Q: The target is a DUF4864 domain-containing protein from Roseobacteraceae: MRIKLMAVLMVGALAGPVQAQVTPPPEAPETAVQGIEDVIANQLDALRDRNVDLAFTYASPMIQRLFGGPENFGRMVSQGYPMVWNNASSRFVAQQDLGARILQQVMIQDATGGLHMLEYAMIQVDGAWKTDGVSVLPLPDVGV

The starting design is a 66-residue minibinder: DDLEEIIEEIIDAVQEIIERKGSPKEISDAVREFVREVVPTEEQRREVRGQIDFALAYLKVVLEEQ

Modelled complex:
Amino acid sequence: MRIKLMAVLMVGALAGPVQAQVTPPPEAPETAVQGIEDVIANQLDALRDRNVDLAFTYASPMIQRLFGGPENFGRMVSQGYPMVWNNASSRFVAQQDLGARILQQVMIQDATGGLHMLEYAMIQVDGAWKTDGVSVLPLPDVGV
Amino acid sequence: DDLEEIIEEIIDAVQEIIERKGSPKEISDAVREFVREVVPTEEQRREVRGQIDFALAYLKVVLEEQ
Repeated sequence: MRIKLMAVLMVGALAGPVQAQVTPPPEAPETAVQGIEDVIANQLDALRDRNVDLAFTYASPMIQRLFGGPENFGRMVSQGYPMVWNNASSRFVAQQDLGARILQQVMIQDATGGLHMLEYAMIQVDGAWKTDGVSVLPLPDVGV
Repeated sequence: DDLEEIIEEIIDAVQEIIERKGSPKEISDAVREFVREVVPTEEQRREVRGQIDFALAYLKVVLEEQ
């Protein structure tokens, strides 16, 4: 009888002490931060490159339905969020988990050197993070 | 959940108003009233604020281009 157990293969693969030890919560804090920050950074890069088609792909289905296409989205960003349209750099500041959405605060420096605090609403759709809206927040008085 | 339905209603209302060319004030007032009626807490209103701001920014663009 061919009883060569799969145990040999399983033991060899599982015997790696690092994998069993490295623990499991890889999805909790790192995944949320990396996924969200990468999506926002990639969308900002796309907008800086005037690639509104690519930038639109990071928008949630609801946001895509609102604008109907990348052209309208690009017009909204260029006129309503000029600091995003002309972003030069960004820094991720704070994050608040509201359950269905995560709010990510982003400090954006525009091409003129101006600083702006934004709040990105982020949702996960089919395992991918999407931008679901952005608010411009008052900048805290730096001297206060 | 309930917030997803609210956002969909707001998106639909914004699109309908764009098609009918309402004034910016009428649109802004309608959206704020909608949010107050269907979003009972300030925390929930904060959660949808970004979508509302996108919609209002877009309406402003469309109305100015007329």

Where do they meet?

A: The binder's first and third helices cover a hydrophobic patch that includes target M62, I63, L66, F67 and M76, flanked by target R65 and R75. The start of the third helix and the loop before it reach the target's strands around Q96, E119 and D132 to S135. Every effect described rests on assessing a predicted interface, so structures and outcomes alike are computed, not measured.

Q: What does Q15H+A57E do to the starting binder?

A: Q15, in the first helix, hydrogen-bonds to the backbone of target R65 and touches L66, while A57, in the third, rests on target M76. The modelled interaction gets much stronger, making this mutant the incumbent, the design to build on and compare against. H15 bonds to the backbone of target L66, and E57 reaches target G80 as well as M76. Fuller coverage of the patch's edges may help, but neither substitution can be credited alone.

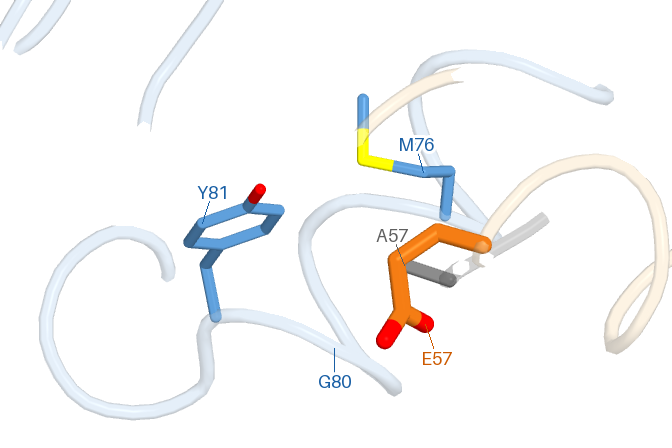
A57E beside target M76, G80 and Y81, with the old side chain gray, the new one orange and target residues blue. Each close-up shows one of several predicted models, with close polar atoms joined by dashes; the text goes by what most predictions agree on, which may be fewer bonds.

Q: What about G50S+F54S, in the third helix?

A: The G50 backbone bonds to target S135, and F54 sits among target I63, F67, M76, Y81, G133 and V134. This pair leaves the modelled interaction far weaker, with no reliable placement of the binder. Serine probably cannot fill the ring's hydrophobic pocket, and it may crowd the strand at position 50.

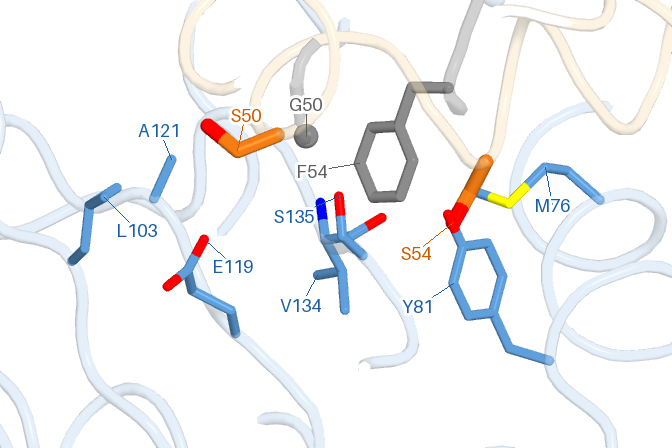
G50S+F54S laid onto the incumbent's pose, near target M76, Y81, V134 and S135.

Q: And Y58V+V61E, further along that helix?

A: Y58 lies against target L66 and F67, and V61 against target R75 and M76. The predicted interaction weakens sharply, and the binder's position becomes uncertain. Losing a ring, putting a charge on a nonpolar contact, or both could be responsible.

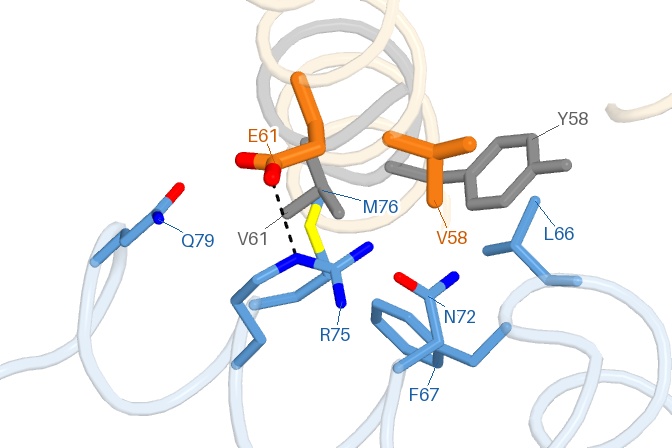
Y58V+V61E with target L66, F67, R75 and M76.

Q: What happens with Y58A alone?

A: This removes the ring from target L66 and F67 while keeping binder V61. The modelled interaction is much weaker, again without a dependable pose. That suggests the site needs a large side chain here, which neither alanine nor valine supplies.

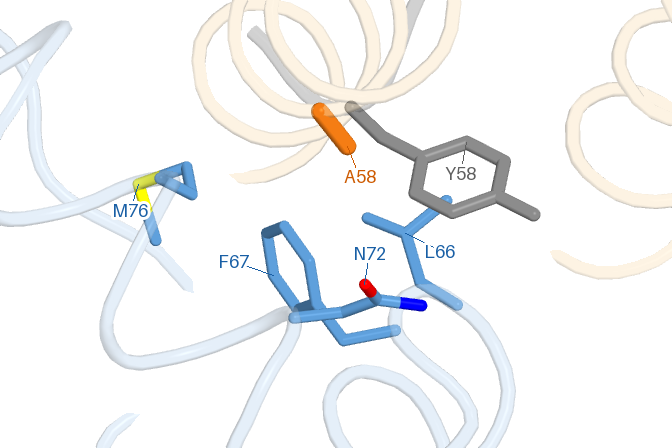
Y58A with target L66, F67, N72 and M76.

Q: How does I11V fare, in the first helix?

A: I11 nestles against target M62, R65 and L66. With valine, the modelled interaction gets weaker. V11 touches the same residues, so the contacts offer no clear explanation, though the shorter side chain may fit less snugly in this design.

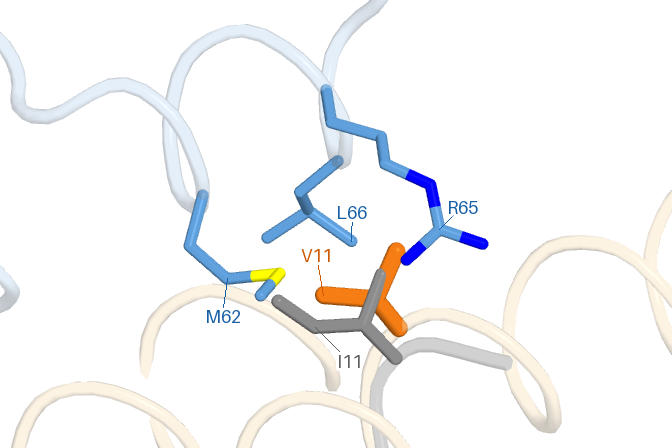
I11V with target M62, R65 and L66.

Q: What does V61T do?

A: V61 leans on target R75 and M76. Threonine weakens the modelled interaction. T61 keeps only the contact with target R75, perhaps because a hydroxyl suits the neighbouring methionine less well than a methyl does.

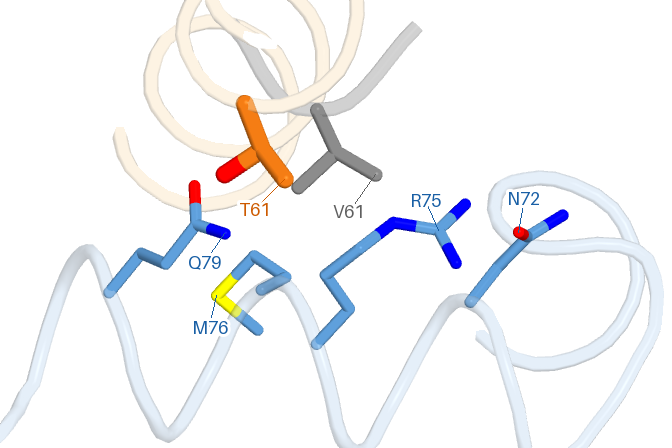
V61T with target N72, R75, M76 and Q79.

Q: And I11L+Q51H?

A: I11 contacts target M62, R65 and L66, while Q51, in the third helix, bonds to the side chain and backbone of target D132. The modelled interaction comes out weaker. H51 keeps those bonds and adds target M62 and I63, but L11 only grazes M62, and binder D12 and H15 lose contacts with target R65 and L66. Leucine's different branching may unsettle the first helix, although its effect is not isolated.

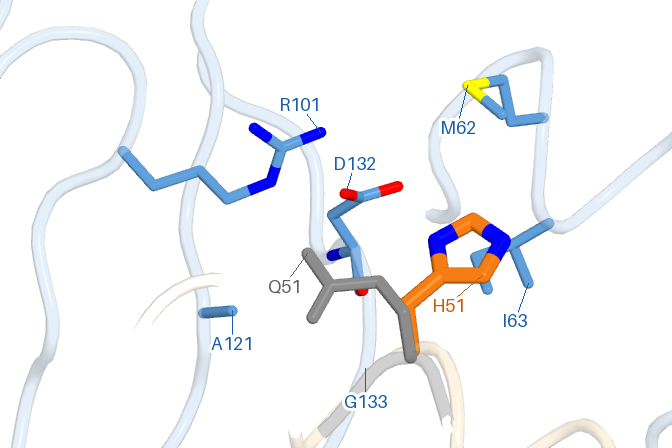
Q51H with target M62, I63 and D132.

Q: What about E43Y, in the loop?

A: E43 has no consistent partner on the target in the incumbent. The modelled interaction becomes much stronger, and this mutant takes over as incumbent. Y43 has no consistent partner either. Elsewhere, binder R46 gains target L103, G50 a backbone bond to target V134, and Q51 a contact with target I63, while R49 loses its salt bridge to target E119. The effect may be indirect, through how the loop sits.

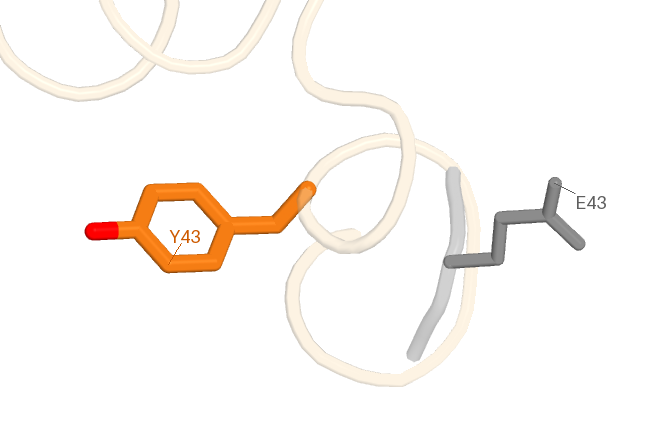
E43Y, with the earlier binder laid onto the new pose and no target residue close enough to draw.

Q: What does L3I+E47N do on that background?

A: L3, in the first helix, just brushes target A100, and the loop's E47 lies on target L98. The predicted interaction is far weaker. I3 settles against target A100 and R101, and N47 still meets L98, so these contacts do not explain the drop.

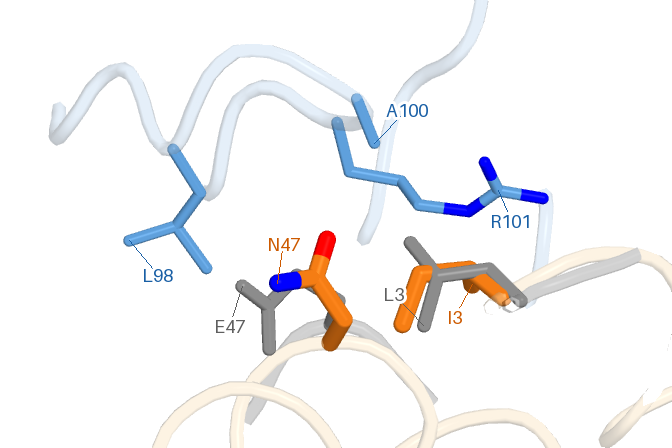
L3I+E47N with target L98, A100 and R101.

Q: And R46G, also in the loop?

A: R46 hydrogen-bonds to target Q96, lies along L103 and forms a salt bridge with E119. Glycine makes the modelled interaction much weaker. G46 hardly reaches the target, and several first-helix contacts disappear too. Either the lost side chain or a floppier loop could be the cause.

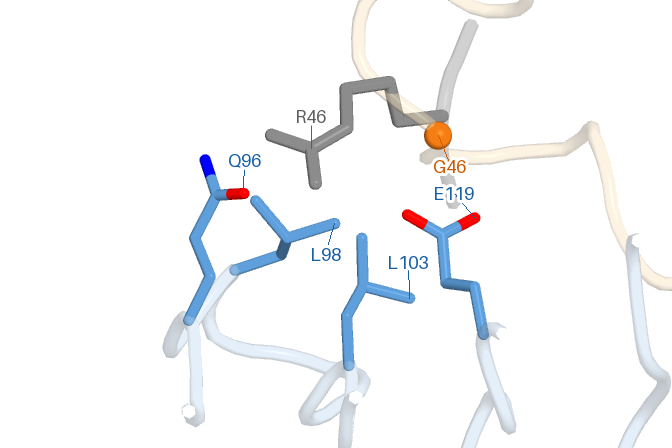
R46G with target Q96, L98, L103 and E119.

Q: How about R46P+E64Q?

A: R46 has those same partners, and E64, late in the third helix, skims target Q79. The modelled interaction is about unchanged, so the incumbent stays. P46 rests on target L98, and Q64 still skims Q79. The arginine's bonds therefore look replaceable: proline may offer packing and backbone restraint that glycine lacks.

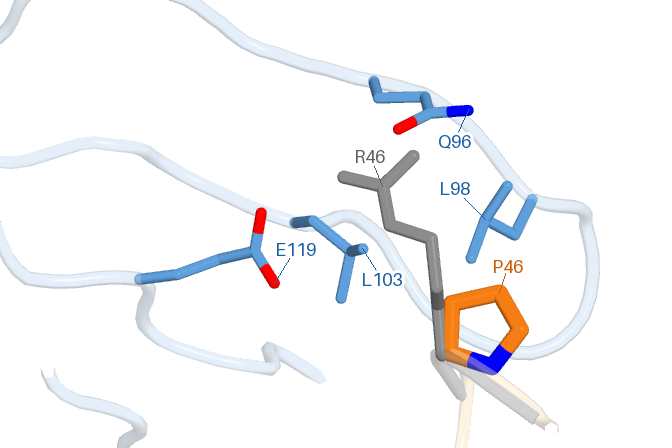
R46P with target Q96, L98, L103 and E119.

Q: What comes of E8S?

A: E8, in the first helix, touches target M62. The modelled interaction holds about level, and the substitution is not kept. S8 hydrogen-bonds to target R65 instead, plausibly an even trade.

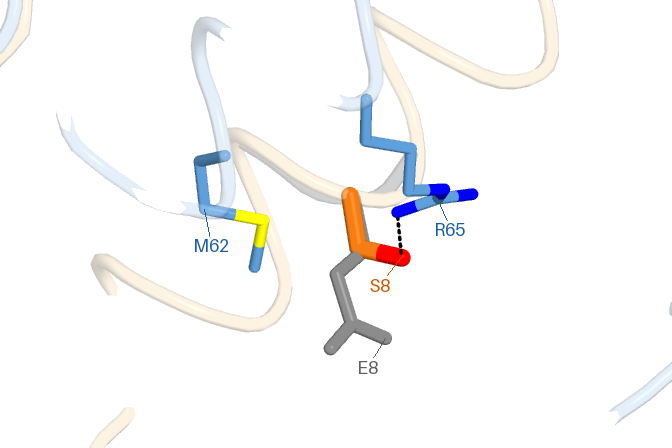
E8S near target M62 and R65, with the earlier binder laid onto the new pose.

Q: What about E47N by itself?

A: E47 sits against target L98. This single change weakens the modelled interaction greatly. N47 retains that contact, but binder G50 loses its backbone bond to target V134. The negative charge may matter, since target R101 is nearby and pairs with E47 in the starting design, though that salt bridge is not evident in the incumbent.

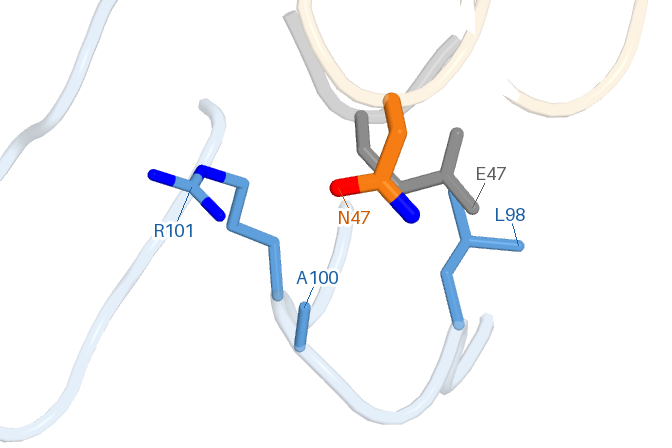
E47N with target L98, A100 and R101.

Q: And L3I+E65N?

A: L3 grazes target A100, while E65, at the end of the third helix, forms a salt bridge with target R75. There is little change in the modelled interaction, and neither substitution is kept. I3 brushes target R101 and N65 has no lasting contact, suggesting that this peripheral salt bridge contributes little.

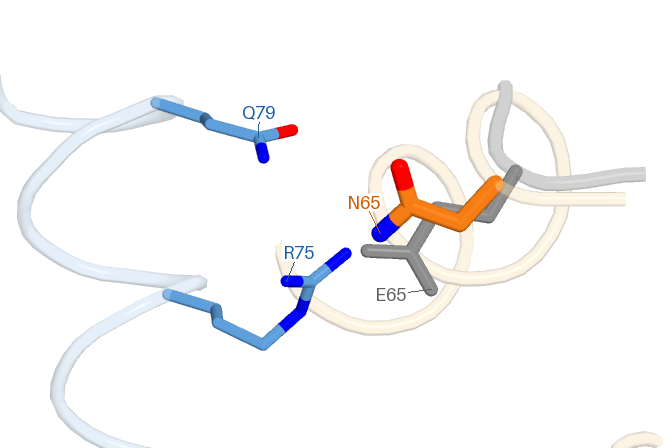
E65N with target R75 and Q79.

Q: What does I7A+Q51V do?

A: I7, in the first helix, meets target M62, and Q51 touches target I63 and bonds to D132. The modelled interaction stays much the same, leaving the incumbent in place. A7 still reaches target M62, and V51 target I63. Nonpolar contact may be enough at position 51.

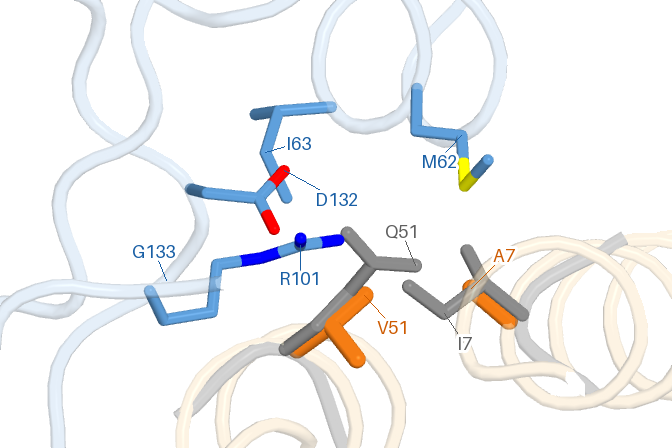
I7A+Q51V with target M62, I63 and D132.

Q: What if E8S+I11V are combined?

A: Both original residues touch target M62, and I11 also meets target R65 and L66. The predicted interaction roughly matches the incumbent's, and the pair is not adopted. S8 bonds to target R65, while V11 keeps R65 and L66 but loses M62. Valine's earlier cost seems to depend on context: S8 may compensate, or the design now carrying Y43 may be more tolerant.

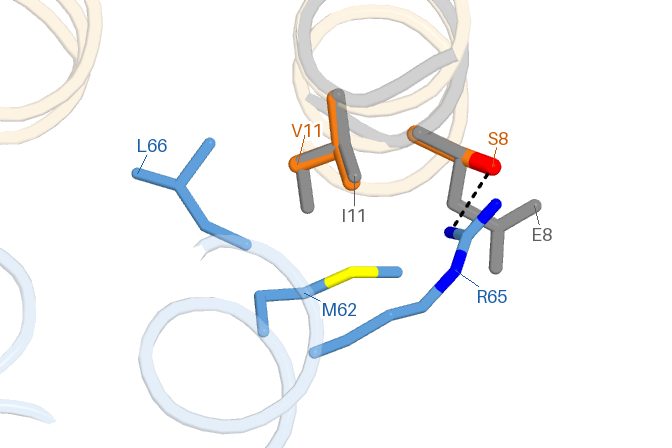
E8S+I11V with target M62, R65 and L66.

Q: How does S28R+E47N fare?

A: S28, in the second helix, makes no regular contact with the target, and E47 rests on target L98. The modelled interaction gets far weaker. R28 finds no partner, and N47 stays on target L98. Since E47N alone has a similar effect, it is the likely cause.

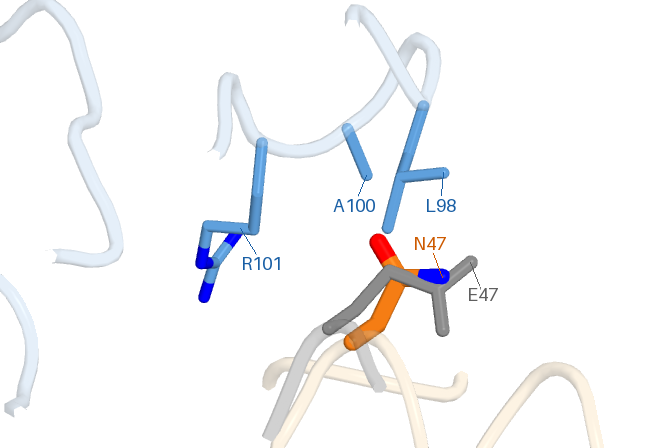
E47N beside target L98, A100 and R101.

Q: And I7A alone?

A: I7 lies against target M62. Shortening it leaves the modelled interaction essentially as it is, and the incumbent stands. A7 keeps that contact, while target R65 switches its salt bridge from binder D12 to E8. Bulk appears unnecessary at position 7.

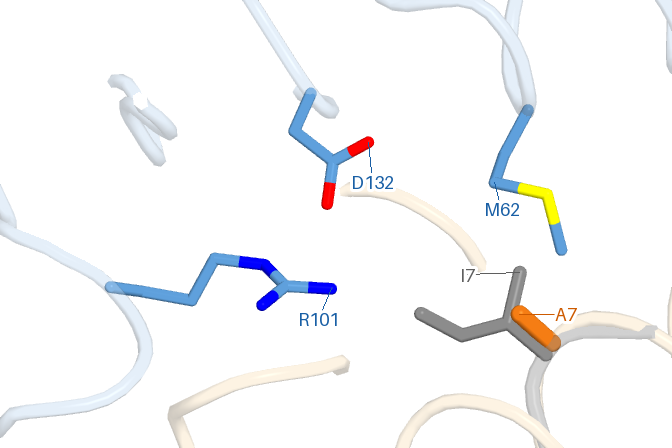
I7A with target M62, R101 and D132.

Q: Which design is best overall?

A: The one carrying Q15H+E43Y+A57E, with a confidently predicted interface and a modelled interaction far stronger than at the start: DDLEEIIEEIIDAVHEIIERKGSPKEISDAVREFVREVVPTEYQRREVRGQIDFALEYLKVVLEEQ

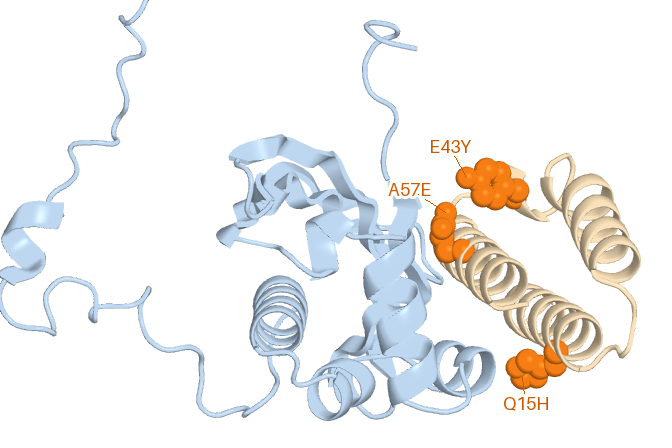
The final complex, with the target pale blue, the binder pale orange and the side chains that differ from the start as orange spheres.

Q: What does this target want from a binder?

A: The predictions favor an aromatic core on the binder's third helix, with F54 in the pocket around target I63, F67, M76 and Y81, and Y58 against target L66 and F67. Beside it they favor nonpolar side chains: valine at 61 and, most dependably, isoleucine at 11. In the loop they favor glutamate at 47, tyrosine at 43 despite its lack of steady contact, and arginine or proline at 46. Binder H15 and E57 are favored as a pair, and glycine is the cautious choice at 50, next to the target's strand.

The changes to avoid are shrinking the aromatics, making position 61 polar, and placing glycine at 46 or asparagine at 47. Binder positions 7, 8, 51, 64 and 65 look more permissive, and several of the binder's hydrogen bonds and salt bridges can go at little predicted cost.